The target is catechol 2,3-dioxygenase from Streptosporangiaceae, possibly a single domain of it.

Target sequence: MQAFLLLCDSAQPDLATGKIHMLGAGWSVTGPAVPPMTIAVFLRLSWSEASSPHEFSLDLVDDDGKPVTALSQEGDRPIQFSGNIGLDNAAQAAADENLRKIGLQSSFTVNVPPPPLNPGCHYKWAFTVDGEELSSIPFSIRPLPED

Starting antibody Fv, numbered sequentially along each chain (H: marks heavy-chain residues, L: light-chain residues, and unprefixed residues are the target's): VH: QVQLQQSGAELVKPGASVKLSCKASGYKFLVFYMYWVKQRPGQGLEWIGEINPYDGKTNFNEKFKSKATLTVDKSSSTAYMQLSSLTSEDSAVYYCTRMYWVQYWGQGTLVTVSA VL: DIQMTQSPASLSVSVGETVTITCRASENINNNLAWYQQKQGKSPQLLVYAADNLMDGVPSRFSGSGSGTQYSLKINSLQSEDFGSYYCQHLSYRPYTFGGGTKLEIK

Predicted structure:
Amino acid sequence: MQAFLLLCDSAQPDLATGKIHMLGAGWSVTGPAVPPMTIAVFLRLSWSEASSPHEFSLDLVDDDGKPVTALSQEGDRPIQFSGNIGLDNAAQAAADENLRKIGLQSSFTVNVPPPPLNPGCHYKWAFTVDGEELSSIPFSIRPLPED
Amino acid sequence: QVQLQQSGAELVKPGASVKLSCKASGYKFLVFYMYWVKQRPGQGLEWIGEINPYDGKTNFNEKFKSKATLTVDKSSSTAYMQLSSLTSEDSAVYYCTRMYWVQYWGQGTLVTVSA
Amino acid sequence: DIQMTQSPASLSVSVGETVTITCRASENINNNLAWYQQKQGKSPQLLVYAADNLMDGVPSRFSGSGSGTQYSLKINSLQSEDFGSYYCQHLSYRPYTFGGGTKLEIK
Repeated sequence: MQAFLLLCDSAQPDLATGKIHMLGAGWSVTGPAVPPMTIAVFLRLSWSEASSPHEFSLDLVDDDGKPVTALSQEGDRPIQFSGNIGLDNAAQAAADENLRKIGLQSSFTVNVPPPPLNPGCHYKWAFTVDGEELSSIPFSIRPLPED
Repeated sequence: QVQLQQSGAELVKPGASVKLSCKASGYKFLVFYMYWVKQRPGQGLEWIGEINPYDGKTNFNEKFKSKATLTVDKSSSTAYMQLSSLTSEDSAVYYCTRMYWVQYWGQGTLVTVSA
Repeated sequence: DIQMTQSPASLSVSVGETVTITCRASENINNNLAWYQQKQGKSPQLLVYAADNLMDGVPSRFSGSGSGTQYSLKINSLQSEDFGSYYCQHLSYRPYTFGGGTKLEIK
């Protein structure tokens, strides 16, 4: 299974087509007031992978790979998103010969409200499937002008 | 302790403008967006819009785009909302909030529009 | 815009009962959902962030759950201080709309 991540200013799935519309994709620096962001995730699965259930986790981590627990009063709450990957039984039964040959190419978005990240620091989103990190995307927060 | 201290109640006439303030303390003002919320008596909550305190850029619920103007004063760590062309529909409590993972709300400012 | 459909609009219950309040989003909000309690004459107070994370100081009888488009706030064994209004809000993308609210009253 392969994954590729992009940071976007915004992104929305088109429910009619299953495609993703992205605005401001491919940035790596933001802040110091952190805007909302969208992580676009692009997956390539073989047929055998697509027909089995999988769980993903998308975790915000610091330079040391430690979870960002983000909020000063709460300290202990990791910023994390999770979900499921794979075809349900109906989609498996409806799969055509091309899907069985080339596998599944799938995409989804995770919209993130602005986390309170520290100016001048570096972070990444780590994408994990079934406990194994497949991809990550780093980014930086601009320092405050008076620091 | 994060605190958002809002200005006092306003009694105003239709067609006038009012400027509400929200003074922030206990956190880095420039690092968090400030949001504004409207609540008419006995009714639910409406998101008005937001301001980036670093560059002053704003985003609004389309319903409020011509009604509200958001500004900040970085030196006093204070956010402002001006409401223009007041009508009875603008009579409400208005809240400022730092909305994200740990959210803090101001105490609210009552605006009463009365002939 | 994302529409938030909250139900029920009102609920009359007794102390000690268990209630569930639901919120349905018109599209996937990736657990970017907050629950608020508002007592009469007070500002809203955050109970739950990111769908299922309980704020410090909120009693453990409160719990949030859900994913995708369907979310719930559960209150086990209601206490007298739990009566008031409850709101959900999505924080996925602008505008950050609220559910219509649930008024929880003593029966």

Nothing here is measured: every structure and every outcome is a computed prediction.

Step 1. What does H:p.Trp101Met/L:p.Tyr96Phe do to binding?

Result: Predicted binding is reduced. In CDR-H3, H:Trp101 spreads its broad ring over Ile79, Phe81, Pro113 and Pro116, while the slimmer methionine keeps only Ile79 and Pro113. In CDR-L3, position 96 loses its faint touch on Pro36. The pose shifts, gaining contacts at Gln12 and Pro13 but breaking the light chain's hydrogen bonds to Asn111. The starting design remains the parent, the best so far, on which each step builds.

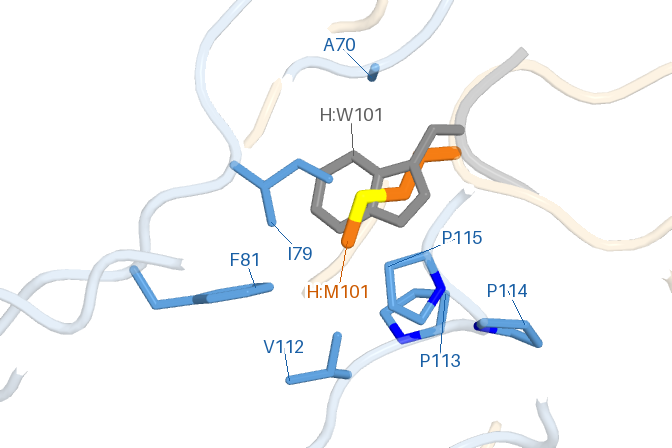
H:p.Trp101Met near Ile79, Phe81 and Pro113, with the old side chain gray, the new one orange and target residues blue. Here and below, any dashes link polar atoms that lie close in one sampled model; the text goes by what most predictions agree on, which may be fewer bonds.

Step 2. True or false: would H:p.Tyr33Gly/H:p.Tyr54Met cost the antibody some binding?

Result: True, and the predicted loss is large. H:Tyr33 in CDR-H1 rests on Ala33, Val34 and Pro35, and H:Tyr54 in CDR-H2 lies against Pro32 and Pro145. Removing both rings probably strips too much cover from this nonpolar patch, though the variant has no reliable pose to inspect.

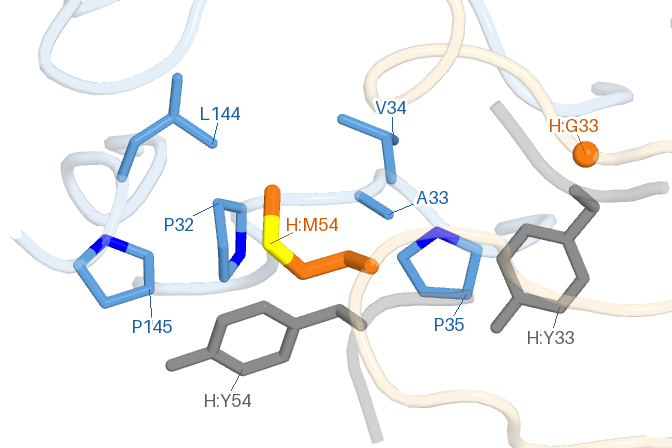
H:p.Tyr33Gly/H:p.Tyr54Met beside the Pro32 to Pro35 stretch and Pro145.

Step 3. Is H:p.Tyr104Ile/L:p.Asn53His enhancing, neutral or detrimental?

Result: Detrimental to predicted affinity. Position 104 in CDR-H3 makes no lasting contact with either side chain. In CDR-L2, histidine leans on Arg77, which L:Asn53 only grazes, but L:Leu91 comes away from Pro113. That loss may outweigh the gain.

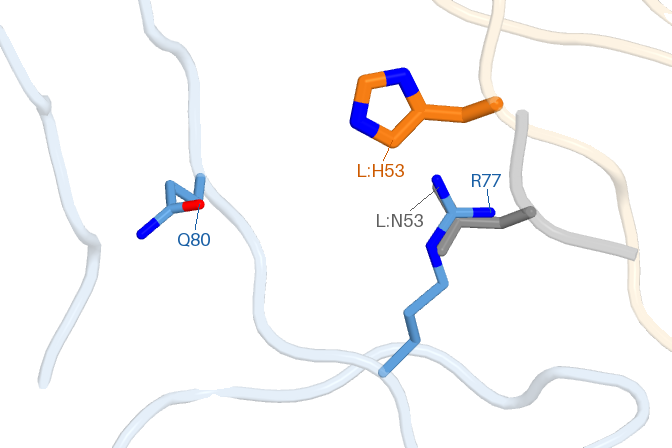
L:p.Asn53His near Arg77 and Gln80.

Step 4. Is H:p.Tyr54Thr/L:p.Leu54Tyr a favourable change?

Result: No, it is predicted to be unfavourable. Threonine still meets Pro32 and Pro145, although it offers less surface than a ring. In CDR-L2, the backbone hydrogen bond from L:Leu54 to Arg77 disappears, and the new tyrosine finds no stable partner. Either edit could be responsible.

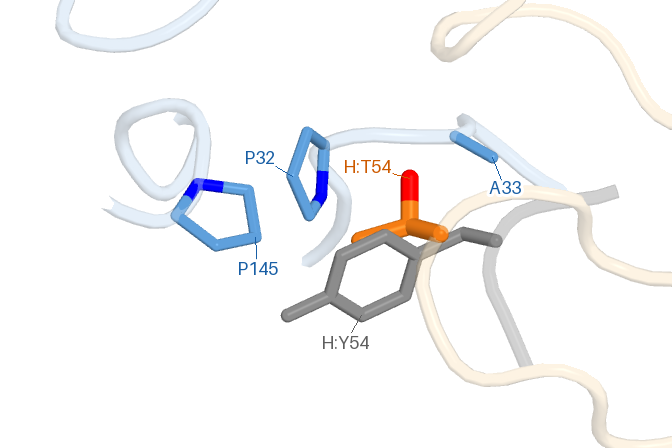
H:p.Tyr54Thr near Pro32, Ala33 and Pro145.

Step 5. Does H:p.Tyr100Trp/L:p.Tyr96His bind more poorly than the parent?

Result: No, modelled binding is comparable. The larger ring in CDR-H3 keeps Pro113 and reaches Pro114, while L:His96 gives up the marginal contact with Pro36. Tryptophan appears to fit, but the pair brings no clear benefit and the parent stays.

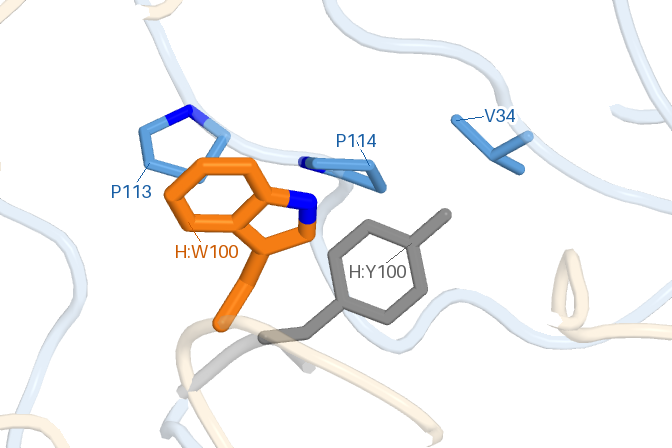
H:p.Tyr100Trp near Val34, Pro113 and Pro114.

Step 6. Should H:p.Tyr100Ile/L:p.Asn53Tyr bind worse than the parent?

Result: Yes, it is expected to bind worse. Isoleucine preserves the contact with Pro113, and L:Tyr53 settles against Arg77 more fully than asparagine does. The contacts do not explain the decline.

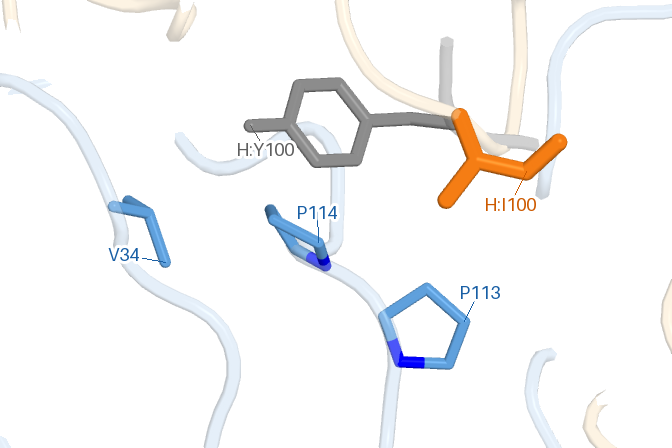
H:p.Tyr100Ile near Val34, Pro113 and Pro114.

Step 7. What does H:p.Tyr35Met/L:p.Asn53His do to binding?

Result: Predicted binding is greatly reduced. H:Tyr35 in CDR-H1 brushes Pro114, and methionine loses that touch. L:His53 again meets Arg77, and L:Glu27 gains a hydrogen bond to Gln12. These small changes hardly account for the drop. The tyrosine may support neighbouring loops, but its edit is never tested alone.

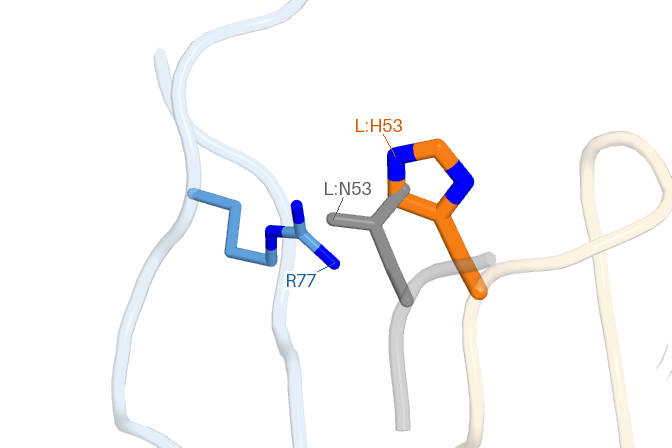
L:p.Asn53His beside Arg77.

Step 8. True or false: would H:p.Tyr33Arg/H:p.Pro53Ile cost the antibody some binding?

Result: True, with a large predicted loss and no trustworthy pose. Arginine brings a charge to the position facing nonpolar Ala33, Val34 and Pro35. H:Pro53 only skims Ala33, but its rigid ring may help shape CDR-H2. Both are plausible causes.

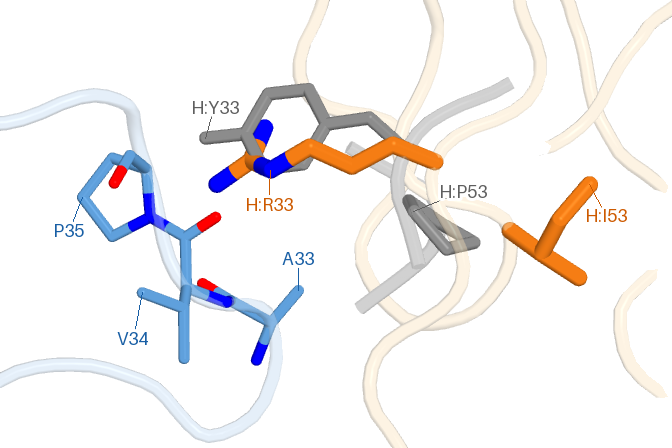
H:p.Tyr33Arg/H:p.Pro53Ile laid onto the parent's pose, near Ala33, Val34 and Pro35.

Step 9. Is L:p.Ser92Asn/L:p.Tyr93Arg enhancing, neutral or detrimental?

Result: Strongly enhancing, by prediction. In CDR-L3, L:Ser92 hydrogen-bonds to Asn111, whereas L:Asn92 bonds to it through the backbone and also packs against it. Position 93 stays in light contact with Gln12 and Asn111. A closer polar fit around Asn111 may be the reason, though the edits cannot be credited separately. Both are carried forward in the new parent.

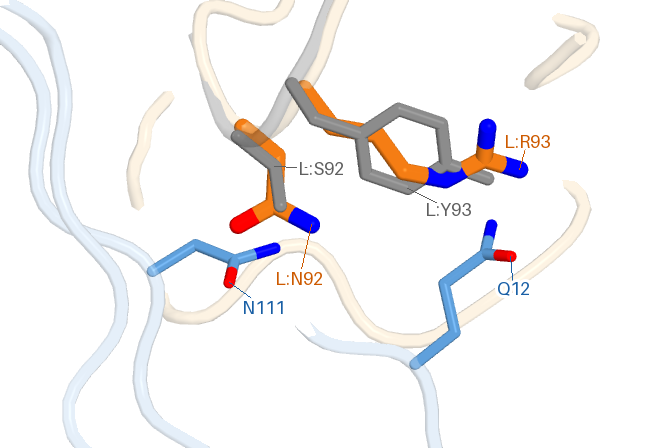
L:p.Ser92Asn/L:p.Tyr93Arg near Gln12 and Asn111.

Step 10. Is L:p.Tyr49Leu/L:p.Asp56Lys a favourable change?

Result: No, it is unfavourable in the model. In this parent, the framework residue L:Tyr49 lies on Ala70 and Leu71, contacts the shorter leucine does not hold. Position 56 in CDR-L2 trades a glancing contact with Gln73 for one with Ser72. H:Tyr100 picks up Pro114 as H:Met99 loses it, and H:Trp101 reaches Ala70, apparently without making up for the missing ring.

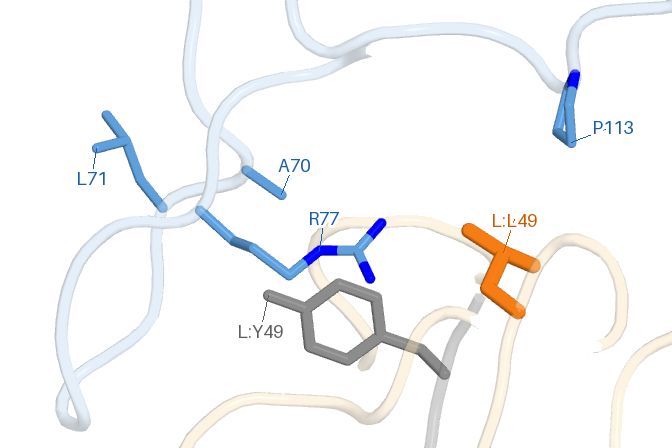
L:p.Tyr49Leu near Ala70, Leu71 and Arg77.

Step 11. Does H:p.Leu30Glu/L:p.Arg94Asn bind more poorly than the parent?

Result: Yes, it is predicted to bind far more poorly. In CDR-H1, glutamate still touches Leu144, but places a charge beside a greasy side chain that leucine likely suits better. In CDR-L3, asparagine lacks the reach of L:Arg94 and loses Pro36. L:Tyr49 also leaves Leu71, while H:Trp101 gains Ala70.

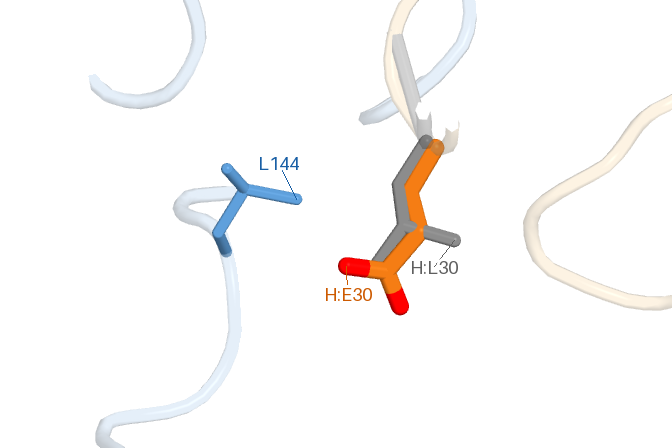
H:p.Leu30Glu beside Leu144.

Step 12. Should H:p.Leu30Tyr/L:p.Asp56Met bind worse than the parent?

Result: No, it is expected to bind about the same. Tyrosine keeps position 30 on Leu144, though H:Val31 slips off that residue. Where L:Asp56 only grazes Gln73, methionine nestles against Leu71 and Ser72, and the backbones of L:Leu54 and L:Gly57 hydrogen-bond to Ser72 and Gln73 respectively. The extra contacts bring no net advantage, so the parent stays.

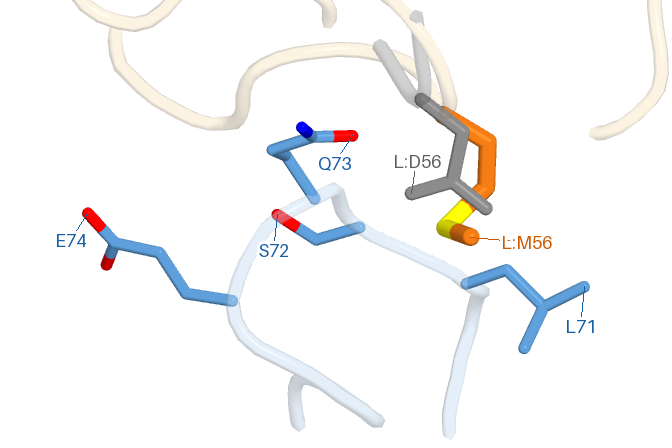
L:p.Asp56Met along the loop from Leu71 to Glu74.

Step 13. What does H:p.Leu30Phe/H:p.Asn52Ile do to binding?

Result: Predicted binding falls sharply, and no dependable pose emerges. In the parent, H:Leu30 contacts Leu144 and H:Asn52 in CDR-H2 just reaches Ala33. Since step 12 tolerates a ring at position 30, suspicion falls more on the isoleucine, whose branched side chain cannot hydrogen-bond. This remains an inference.

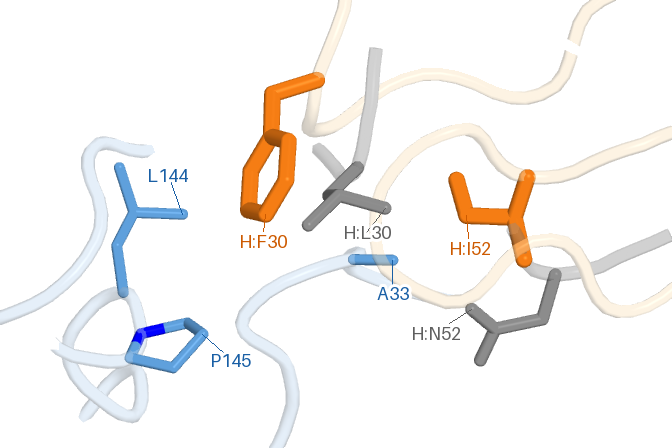
H:p.Leu30Phe/H:p.Asn52Ile near Ala33, Leu144 and Pro145.

Step 14. True or false: would H:p.Tyr33Leu/H:p.Tyr100Pro cost the antibody some binding?

Result: False; it gains predicted binding. H:Leu33 replaces firm packing on Ala33, Val34 and Pro35 with lighter contacts that extend to Pro36 and Pro114. H:Tyr100, which rests on Ala70 and Pro116 in this parent, becomes a proline that brushes both, along with Leu71 and Pro114. Meanwhile, the backbone of Ala33 gains hydrogen bonds to H:Asn52 and to the backbone of H:Leu30.

The smaller side chains may let the heavy chain settle closer, with leucine keeping a nonpolar surface that glycine and arginine do not offer. Both edits are carried forward.

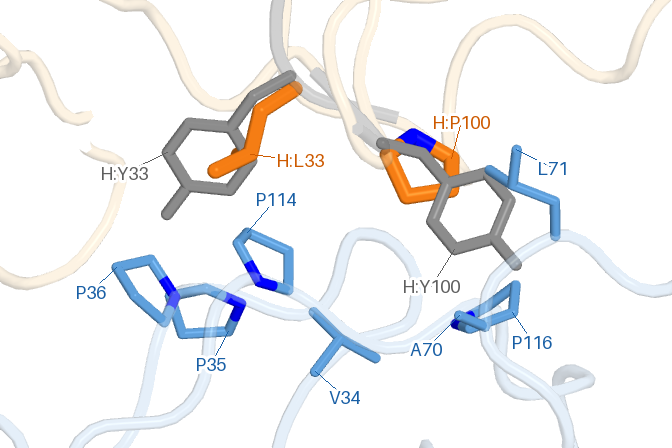
H:p.Tyr33Leu/H:p.Tyr100Pro among Val34, Pro35, Pro36, Ala70, Leu71, Pro114 and Pro116.

Step 15. Is H:p.Gln103Glu/L:p.Asn30Gln enhancing, neutral or detrimental?

Result: Neutral for predicted affinity. Position 103 in CDR-H3 loses its slight contact with Leu71. In CDR-L1, L:Asn30 skims Phe81 and Val110, while the longer glutamine hydrogen-bonds to the backbone of Thr109 and Asn111. H:Trp101 gains Ile79, and the backbones of L:Leu54 and L:Met55 bond to Gln73. The new bonds may merely replace bonds to water, and the parent stays.

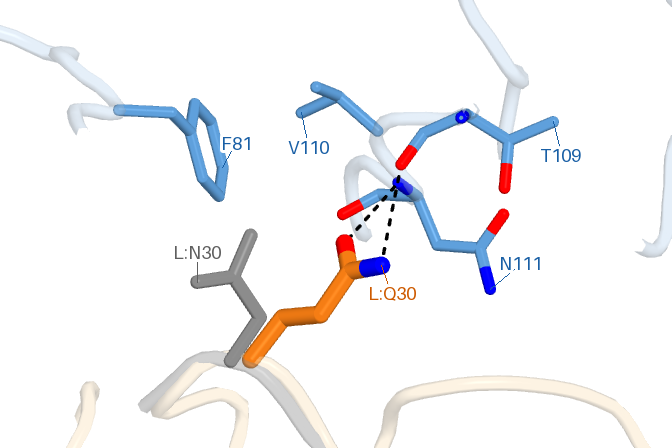
L:p.Asn30Gln near Phe81, Thr109, Val110 and Asn111.

The best design overall comes from step 14 and carries H:p.Tyr33Leu/H:p.Tyr100Pro/L:p.Ser92Asn/L:p.Tyr93Arg. It is predicted to bind far better than the start, with a confidently modelled interface.

Final sequences: VH: QVQLQQSGAELVKPGASVKLSCKASGYKFLVFLMYWVKQRPGQGLEWIGEINPYDGKTNFNEKFKSKATLTVDKSSSTAYMQLSSLTSEDSAVYYCTRMPWVQYWGQGTLVTVSA VL: DIQMTQSPASLSVSVGETVTITCRASENINNNLAWYQQKQGKSPQLLVYAADNLMDGVPSRFSGSGSGTQYSLKINSLQSEDFGSYYCQHLNRRPYTFGGGTKLEIK

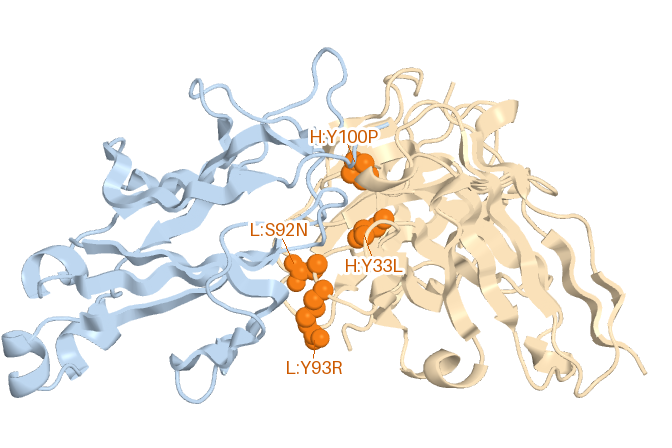
The final complex, with the target pale blue, the antibody pale orange and side chains that differ from the start as orange spheres.

So what does this target want? The predictions favour nonpolar cover for its proline-rich loops: H:Trp101 on Leu71 and Pro113, L:Leu91 on Pro113, H:Met99 on Pro114, H:Tyr54 on Pro32 and Pro145, and L:Tyr49 on Ala70 and Leu71. Leu144 suits an uncharged, greasy partner at H:30, and Pro36 the long arm of L:Arg94. At H:33 and H:100, leucine and proline together do better than the tyrosines.

Around that core, the predictions favour well-placed polar groups. H:Asn52 and the H:Leu30 backbone hold Ala33, while L:Asn32 and L:Asn92 hold Asn111. L:Tyr49 hydrogen-bonds to Asp76, and Arg77 takes a salt bridge from L:Asp52 and a hydrogen bond from L:Asn53.

With the caveat that every edit is tested in a pair, the predictions argue against glycine or arginine at H:33, glutamate at H:30, isoleucine at H:52 or H:53, rings at L:53, and giving up the rings of H:Tyr35, H:Tyr54, H:Trp101 or L:Tyr49. Extra contacts at the rim do not by themselves improve predicted binding.